Side-chain replacements in a minibinder for a YbjN domain-containing protein

The target is a YbjN domain-containing protein from Bacillales.

Target sequence: MSNVAEFRDFLTSEKIYMNELNEDGTTFFRAEQKLKDGWKVLLVFAFNQDENVADLFCFNVAELKNPDKMQAVHTLLNEYNANFRYSKLYEENGTISIRYSYSIEGEFIPDLAFRKLIMLLETAQQVYPRLMEVIWS

Starting binder sequence: GLKEKVLRFEATDDDIRELADLLSPDEQKQLIKAASKAAAEQPGSQKAFDFMARFFFTLVDHVDEARQDQVYQWAYLSNYFANRQ

Predicted complex (target, then binder):
């Protein structure tokens, strides 16, 4: 059974809904999630074509529309990246997001993979207040 | 034309809005994909860096509200493929 199929079966068995999309050989599982203050983020679990690399994202943790705040935000992201062991925070095209990637070697364990995705959501929840303070200061 | 201005990071907000009105949804998707690729090919470019946020937010703010989530998804997918190792 493919790793994509194993992940799909896991989500079904746990009654977790994620929208499935295949594009250019990559399979994406996507779900919107709200932070405690109501802000919506997008969780993504992506398998490459060979299903041997997982790319995990928590997209749109914050929106940086004021370019005057760009340097302050980048400084804050650098400070966070120095402190988080796994989560990588980054700004791209004005959105601040979080990612984590790993090679799938040996047996794919869907529960562990899903917990890695939840780790990104937890990171988003932790960093969101300070990001908002810097962006809107 | 206007698409080339986007790919050179020179389009104004009005150029972007005009493109949004002229382009079909599929053409908008392809423009986002092409712009993301162009930006990824110039890492460290302040011009590309400043432009891409303005391009994305101008575009998403201009399209019909019902389509905004689709534009966000296209941007995220385009960034994924443009920065893939």
């Amino acid at each position: 059974m493919s790793n994509v199929a194993e992940f799909r079966d896991f989500l079904t068995s746990e009654k977790i809904y994620m929208n499935e999309l295949n594009e250019d050989g990559t399979t994406f599982f996507r779900a919107e999630q709200k932070l405690k203050d109501g802000w919506k983020v997008l969780l993504v679990f992506a398998f490459n074509q060979d299903e041997n690399v997982a790319d995990l994202f928590c997209f749109n943790v914050a929106e940086l529309k004021n370019p005057d705040k760009m340097q302050a935000v980048h400084t804050l992201l650098n400070e966070y990246n120095a402190n988080f062991r796994y989560s990588k925070l980054y700004e791209e095209n004005g959105t601040i997001s979080i990612r984590y990637s790993y090679s799938i070697e040996g047996e794919f364990i869907p529960d562990l993979a899903f917990r890695k995705l939840i780790m990104l959501l937890e990171t988003a929840q932790q960093v969101y207040p300070r990001l908002m303070e810097v962006i809107w200061s | 034309g206007l698409k080339e201005k986007v790919l050179r990071f020179e389009a104004t907000d009005d150029d972007i809005r005009e493109l949004a009105d002229l382009l079909s949804p599929d053409e908008q998707k392809q423009l986002i994909k092409a712009a993301s690729k162009a930006a990824a090919e110039q890492p460290g470019s302040q011009k590309a860096f400043d432009f891409m946020a303005r391009f994305f937010f101008t575009l998403v703010d201009h399209v019909d509200e019902a389509r905004q989530d689709q534009v966000y998804q296209w941007a995220y997918l385009s960034n994924y493929f443009a920065n893939r190792q």

Every structure described here, and every gain, loss or lack of change, is computed rather than measured.

Does F49->R disrupt the binder's association with the target? No, association is predicted to improve. In helix 4 of the binder, F49 rests against target M70, H74 and E91, whereas arginine finds no lasting partner. Binder Y76 also loses its hydrogen bond to target N60, so the contacts do not explain the gain. This design becomes the baseline, the best so far, on which further replacements are made.

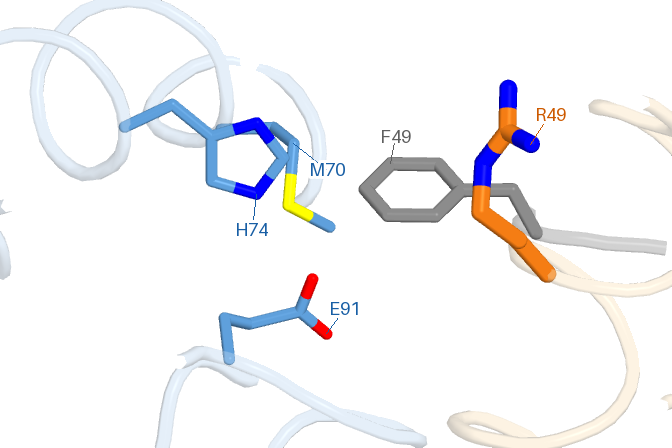
F49->R beside target M70, H74 and E91, with the old side chain gray, the new one orange and target residues blue. Dashes in these pictures mark polar contacts in a single prediction; the description keeps to bonds found in a majority of the models.

Is A53->L + D61->Y + N79->R expected to increase affinity for the target? No, a large decrease is expected. In the baseline, binder A53 touches target N93, D61 forms a salt bridge with target K65, and N79 contacts target E92 and N93. The variant has no reliable bound arrangement. Losing the charge pair or crowding the N93 loop could be responsible, but the effects cannot be separated.

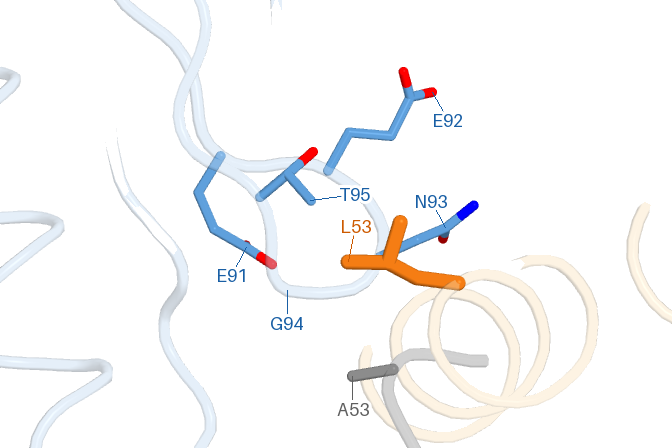
A53->L laid onto the baseline pose, near target E91 through T95.

Would you keep the F57->Y design or drop it? Drop it, as predicted binding suffers. Binder F57, in helix 4, lies against target E63, K65, G94 and T95. Tyrosine adds hydrogen bonds to T95 and the G94 backbone, but binder A53 and F56 lose their packing against target N93 and T95, respectively. Accommodating the hydroxyl may cost more than its bonds return.

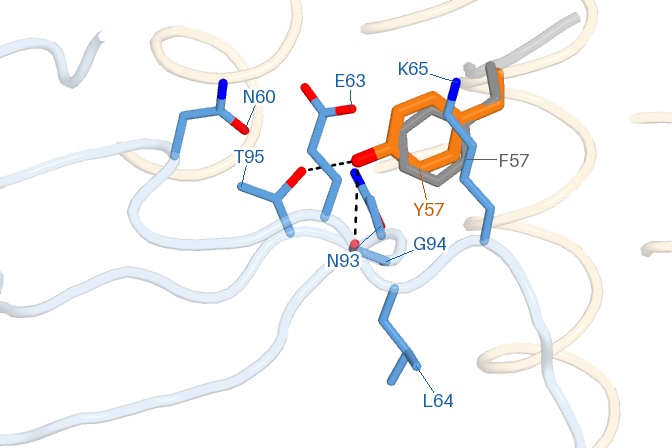
F57->Y among target E63, K65, N93, G94 and T95.

Is modelled binding lower or higher after F81->R? Lower. At the end of binder helix 5, F81 covers target E23, D24, T26 and F28, while arginine only grazes E23. Despite its two acidic residues, this patch seems to reward nonpolar packing more than a positive charge.

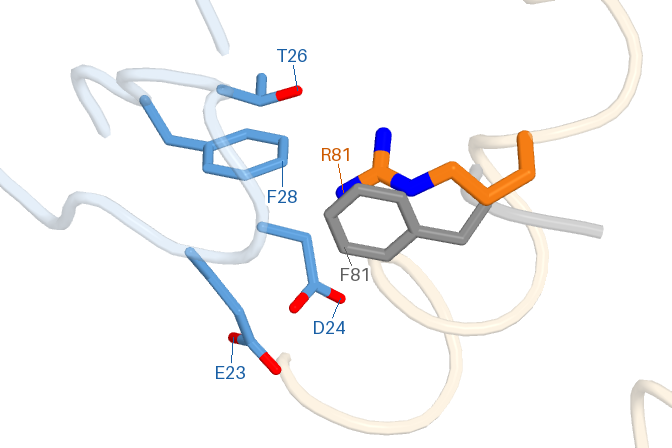
F81->R beside target E23, D24, T26 and F28.

Is predicted binding better after F57->Q, or not? It is much worse. The binder gives up the ring that sits between target E63, K65, G94 and T95, and can no longer be placed with confidence. Flexible, polar glutamine is probably a poor substitute for that broad, flat surface.

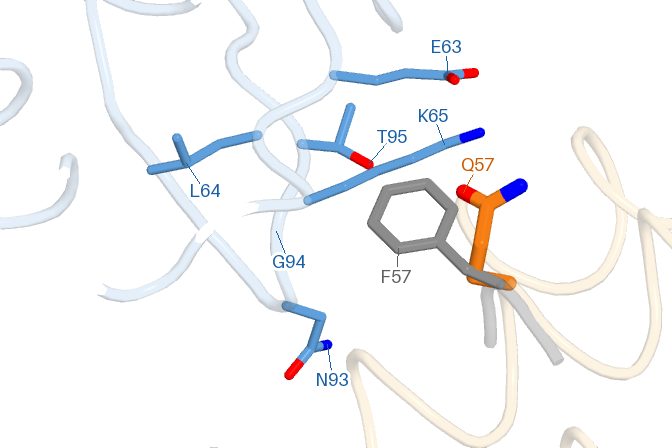
F57->Q with target E63, K65, G94 and T95.

Does F56->D disrupt association with the target? Yes, the prediction is severe disruption. Binder F56, in helix 4, leans on target T95, and with aspartate no dependable complex emerges. One lost contact seems too little to explain this. A negative charge may be unwelcome beside the interface, or aspartate may weaken the helix.

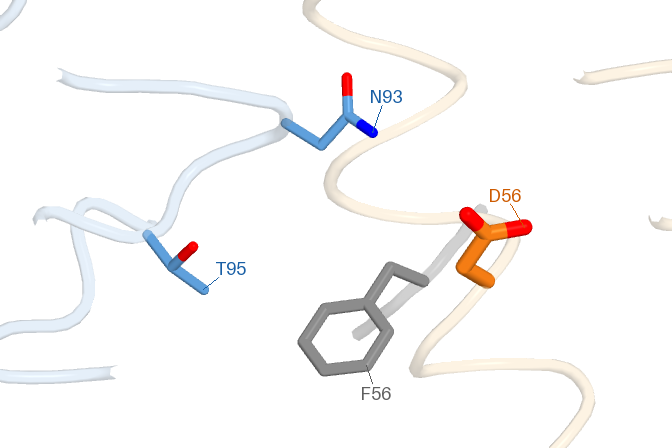
F56->D overlaid on the baseline pose, next to target N93 and T95.

Is F57->S + Y72->H + Q73->Y expected to raise affinity? No, a steep fall is expected. Besides the F57 ring, the binder loses two helix 5 side chains that hydrogen-bond to the target, Y72 to E63 and Q73 to R30. Its placement becomes uncertain. Given the glutamine result at position 57, losing that ring might be enough, though no replacement is isolated here.

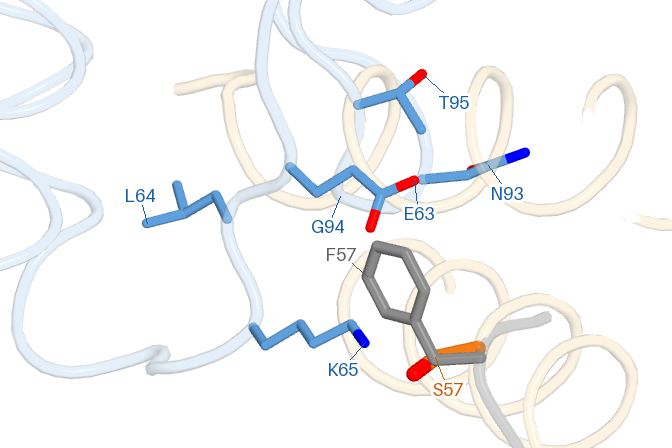
F57->S laid onto the baseline pose, near target E63, K65, G94 and T95.

Would you keep or drop F57->S + Y72->G + R84->Y? Drop it, because computed binding suffers badly. In the baseline, binder F57 and Y72 both meet target E63, and R84, in the final loop, hydrogen-bonds to target T26. The variant yields no trustworthy pose. Serine and glycine offer little packing surface and glycine tends to loosen helices, either of which could contribute.

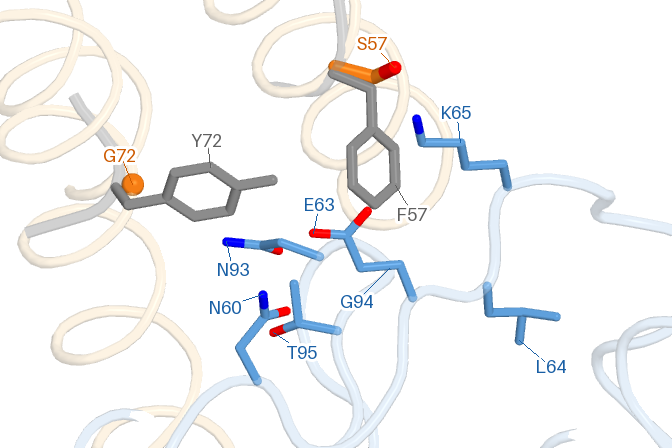
F57->S + Y72->G overlaid on the baseline pose, with target N60, E63, K65 and G94.

Is predicted binding lower or higher after A53->F + Q73->E + F81->R? Much lower. The new contacts look attractive: binder F53 reaches target K65, M70 and G94, while E73 and R81 form salt bridges with target R30 and D24. However, the broad coverage by F81 disappears, and binder M52, F57 and Y76 lose contact with target N93, T95 and L42, respectively. The added charge pairs apparently fail to offset the disturbed packing.

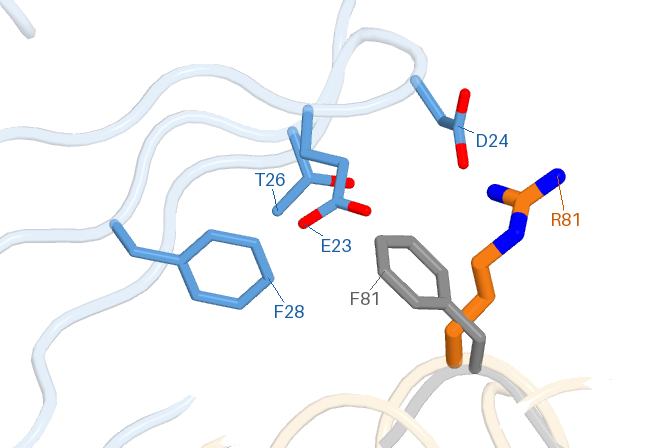
F81->R near target E23, D24, T26 and F28.

Is binding better after Y80->F + F81->N, or not? It is predicted to be worse. Binder F80 keeps the tyrosine's packing against target T26, F28, D55 and F57 but lacks the hydroxyl that bonds to D55. Binder N81 merely brushes target D24, leaving most of the F81 patch uncovered. Either loss could matter.

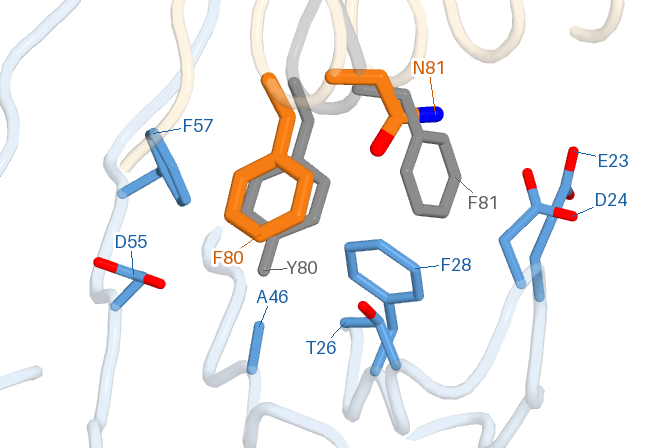
Y80->F + F81->N with target D24, T26, F28, D55 and F57.

Does N79->S disrupt association? No, modelled association is promoted. In binder helix 5, N79 rests on target E92 and hydrogen-bonds to N93, whereas serine bonds directly to E92. A short hydrogen-bond donor appears to suit this polar edge of the site. The replacement joins F49->R in the baseline.

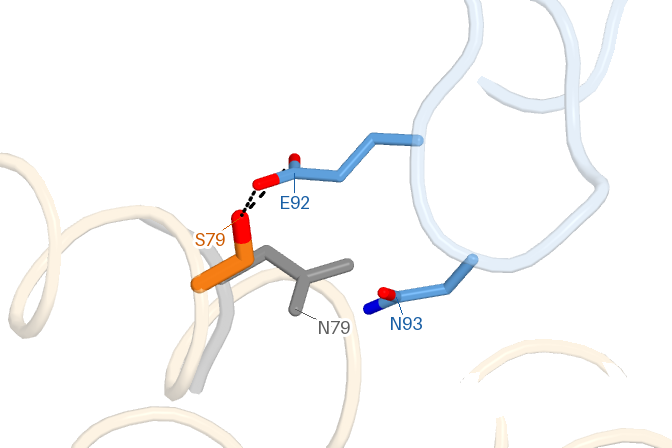
N79->S beside target E92 and N93.

Is Y72->R + Q73->E expected to increase affinity? Yes, an increase is expected. Two hydrogen bonds become salt bridges, binder R72 with target E63 and binder E73 with target R30, and position 73 still touches target L42. Binder F57 gains contact with target L64, although it and F56 lose packing against target T95. Matching both charges plausibly drives the gain, and the pair is carried forward together.

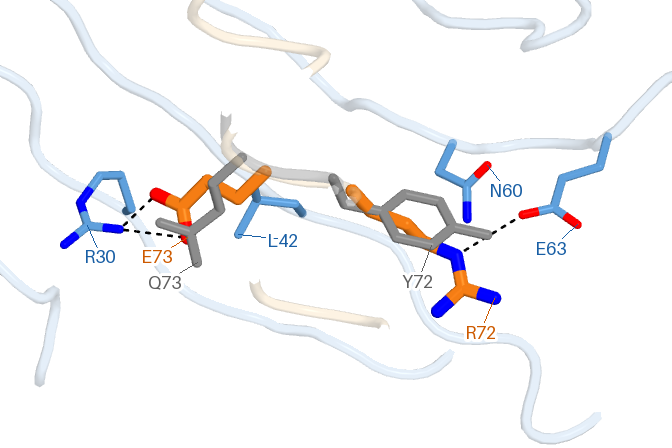
Y72->R + Q73->E with target R30, L42, N60 and E63.

Would you keep the Y80->V design or drop it? Drop it, since computed binding weakens. Binder Y80 spans target T26, F28, D55 and F57 and hydrogen-bonds to D55, but valine reaches only target F57. Binder R84 picks up a salt bridge with D55, which seemingly cannot replace a large ring lying across the strands.

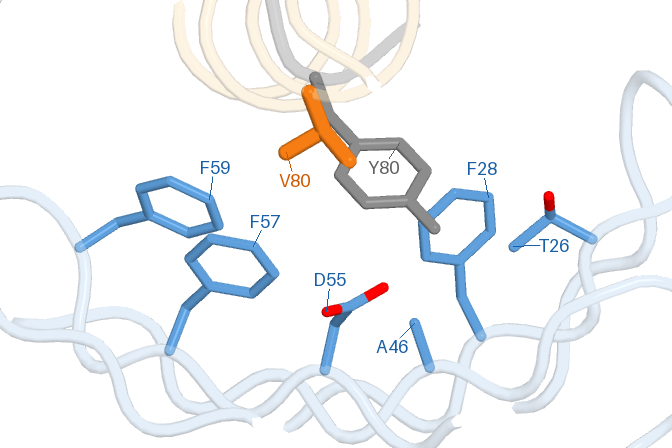
Y80->V among target T26, F28, D55 and F57.

Is modelled binding lower or higher after F56->H + S79->N + F81->L? Higher. Binder H56, like the phenylalanine it replaces, only skims target N93 and T95. The restored N79 keeps the hydrogen bond to target E92 and adds packing there, while L81 covers target E23, D24 and F28 but not T26.

Nearby, binder Y76, L77 and Y80 gain contact with target T95, V44 and A46, respectively, although Y76 leaves target L42 and binder N83 loses its bond to E92. Helix 5 may settle more snugly, but no single replacement can take the credit. All three enter the baseline.

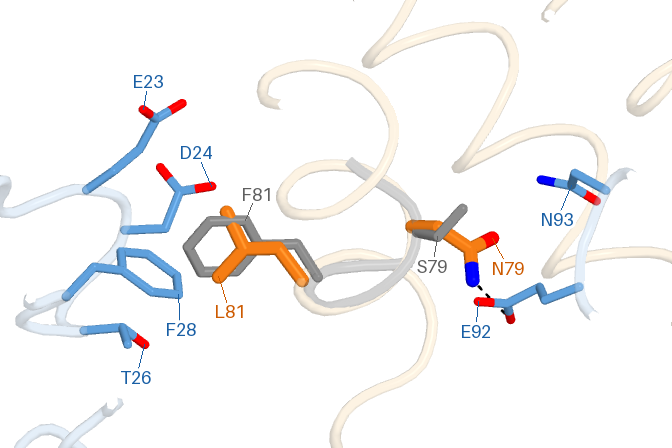
S79->N + F81->L with target E23, D24, F28, E92 and N93.

Is predicted binding better after D69->K, or not? It is far worse. Binder D69, in helix 5, sits near the like-charged target E32 but also forms a salt bridge with target K40. With lysine, no convincing complex is found. Reversing the charge would turn attraction to K40 into repulsion, which may outweigh any relief near E32.

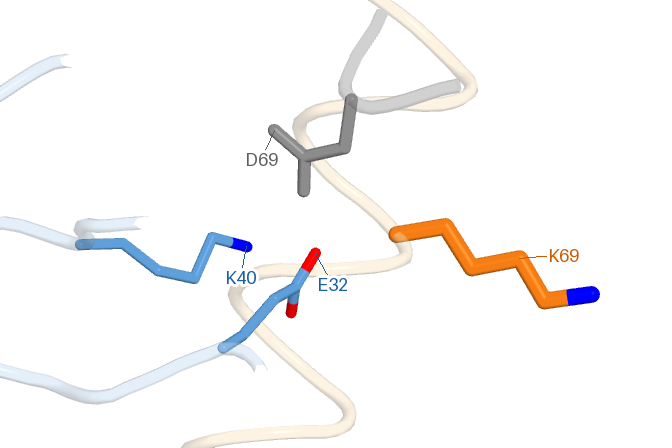
D69->K laid onto the baseline pose, near target E32 and K40.

Does R72->H disrupt association? Yes, predicted association falls sharply. Binder R72 pairs with target E63, and the histidine design has no well-defined placement. Shorter and mostly uncharged, histidine probably reproduces neither the arginine's salt bridge nor the reach of the earlier tyrosine.

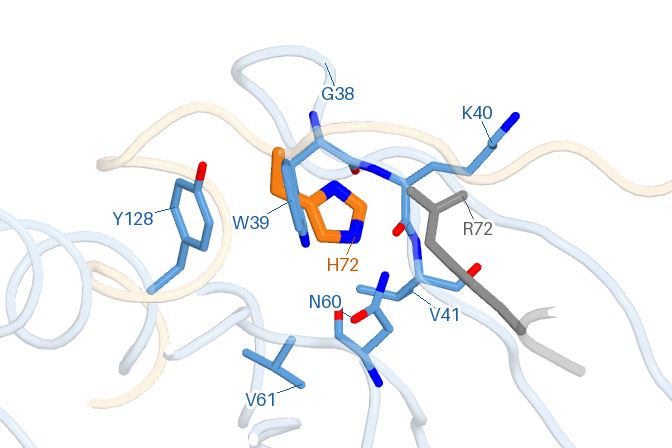
R72->H overlaid on the baseline pose, with target W39, K40, N60 and V61.

Is A53->Q expected to increase affinity? No, essentially no change is expected. Binder Q53 retains alanine's contact with target N93, adds G94 and hydrogen-bonds to the L64 backbone. Meanwhile binder M52 loses its contact with N93, so gains and losses may cancel. The baseline keeps alanine.

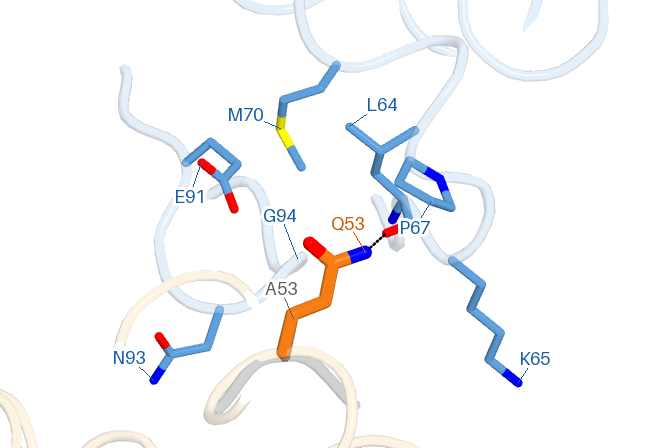
A53->Q beside target L64, N93 and G94.

The best design overall carries F49->R + F56->H + Y72->R + Q73->E + F81->L, with position 79 back at asparagine. Its interface is modelled with confidence, and its predicted binding is far better than that of the starting design.

Final binder sequence: GLKEKVLRFEATDDDIRELADLLSPDEQKQLIKAASKAAAEQPGSQKARDFMARFHFTLVDHVDEARQDQVREWAYLSNYLANRQ

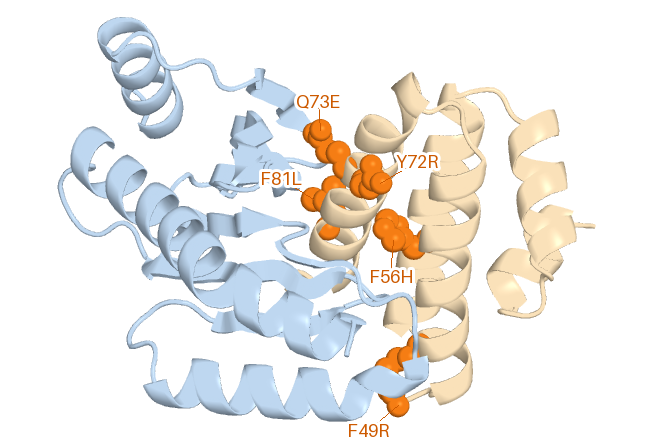
The final complex, with the target pale blue, the binder pale orange and side chains that differ from the start as orange spheres.

The predictions favor a binder that lays aromatic rings on the target's strands and adjoining loops. Binder position 57 does best as phenylalanine, against target E63, L64, K65 and G94. Position 80 favors tyrosine, which covers target F28, A46 and F57 and bonds to D55. Binder Y76 and L77, never varied, pack between them. Position 81 suits a nonpolar side chain such as leucine or phenylalanine, and position 79 a small hydrogen-bond donor.

Around this core, the predictions favor matched charges: binder D69 with target K40, R72 with target E63, E73 with target R30 and, less certainly, D61 with target K65. They also prefer arginine at binder position 49, for reasons the contacts leave open. They argue against glutamine or tyrosine at 57, aspartate at 56, lysine at 69, histidine at 72, valine at 80 and arginine at 81, and more generally against adding polar contacts at the expense of existing packing.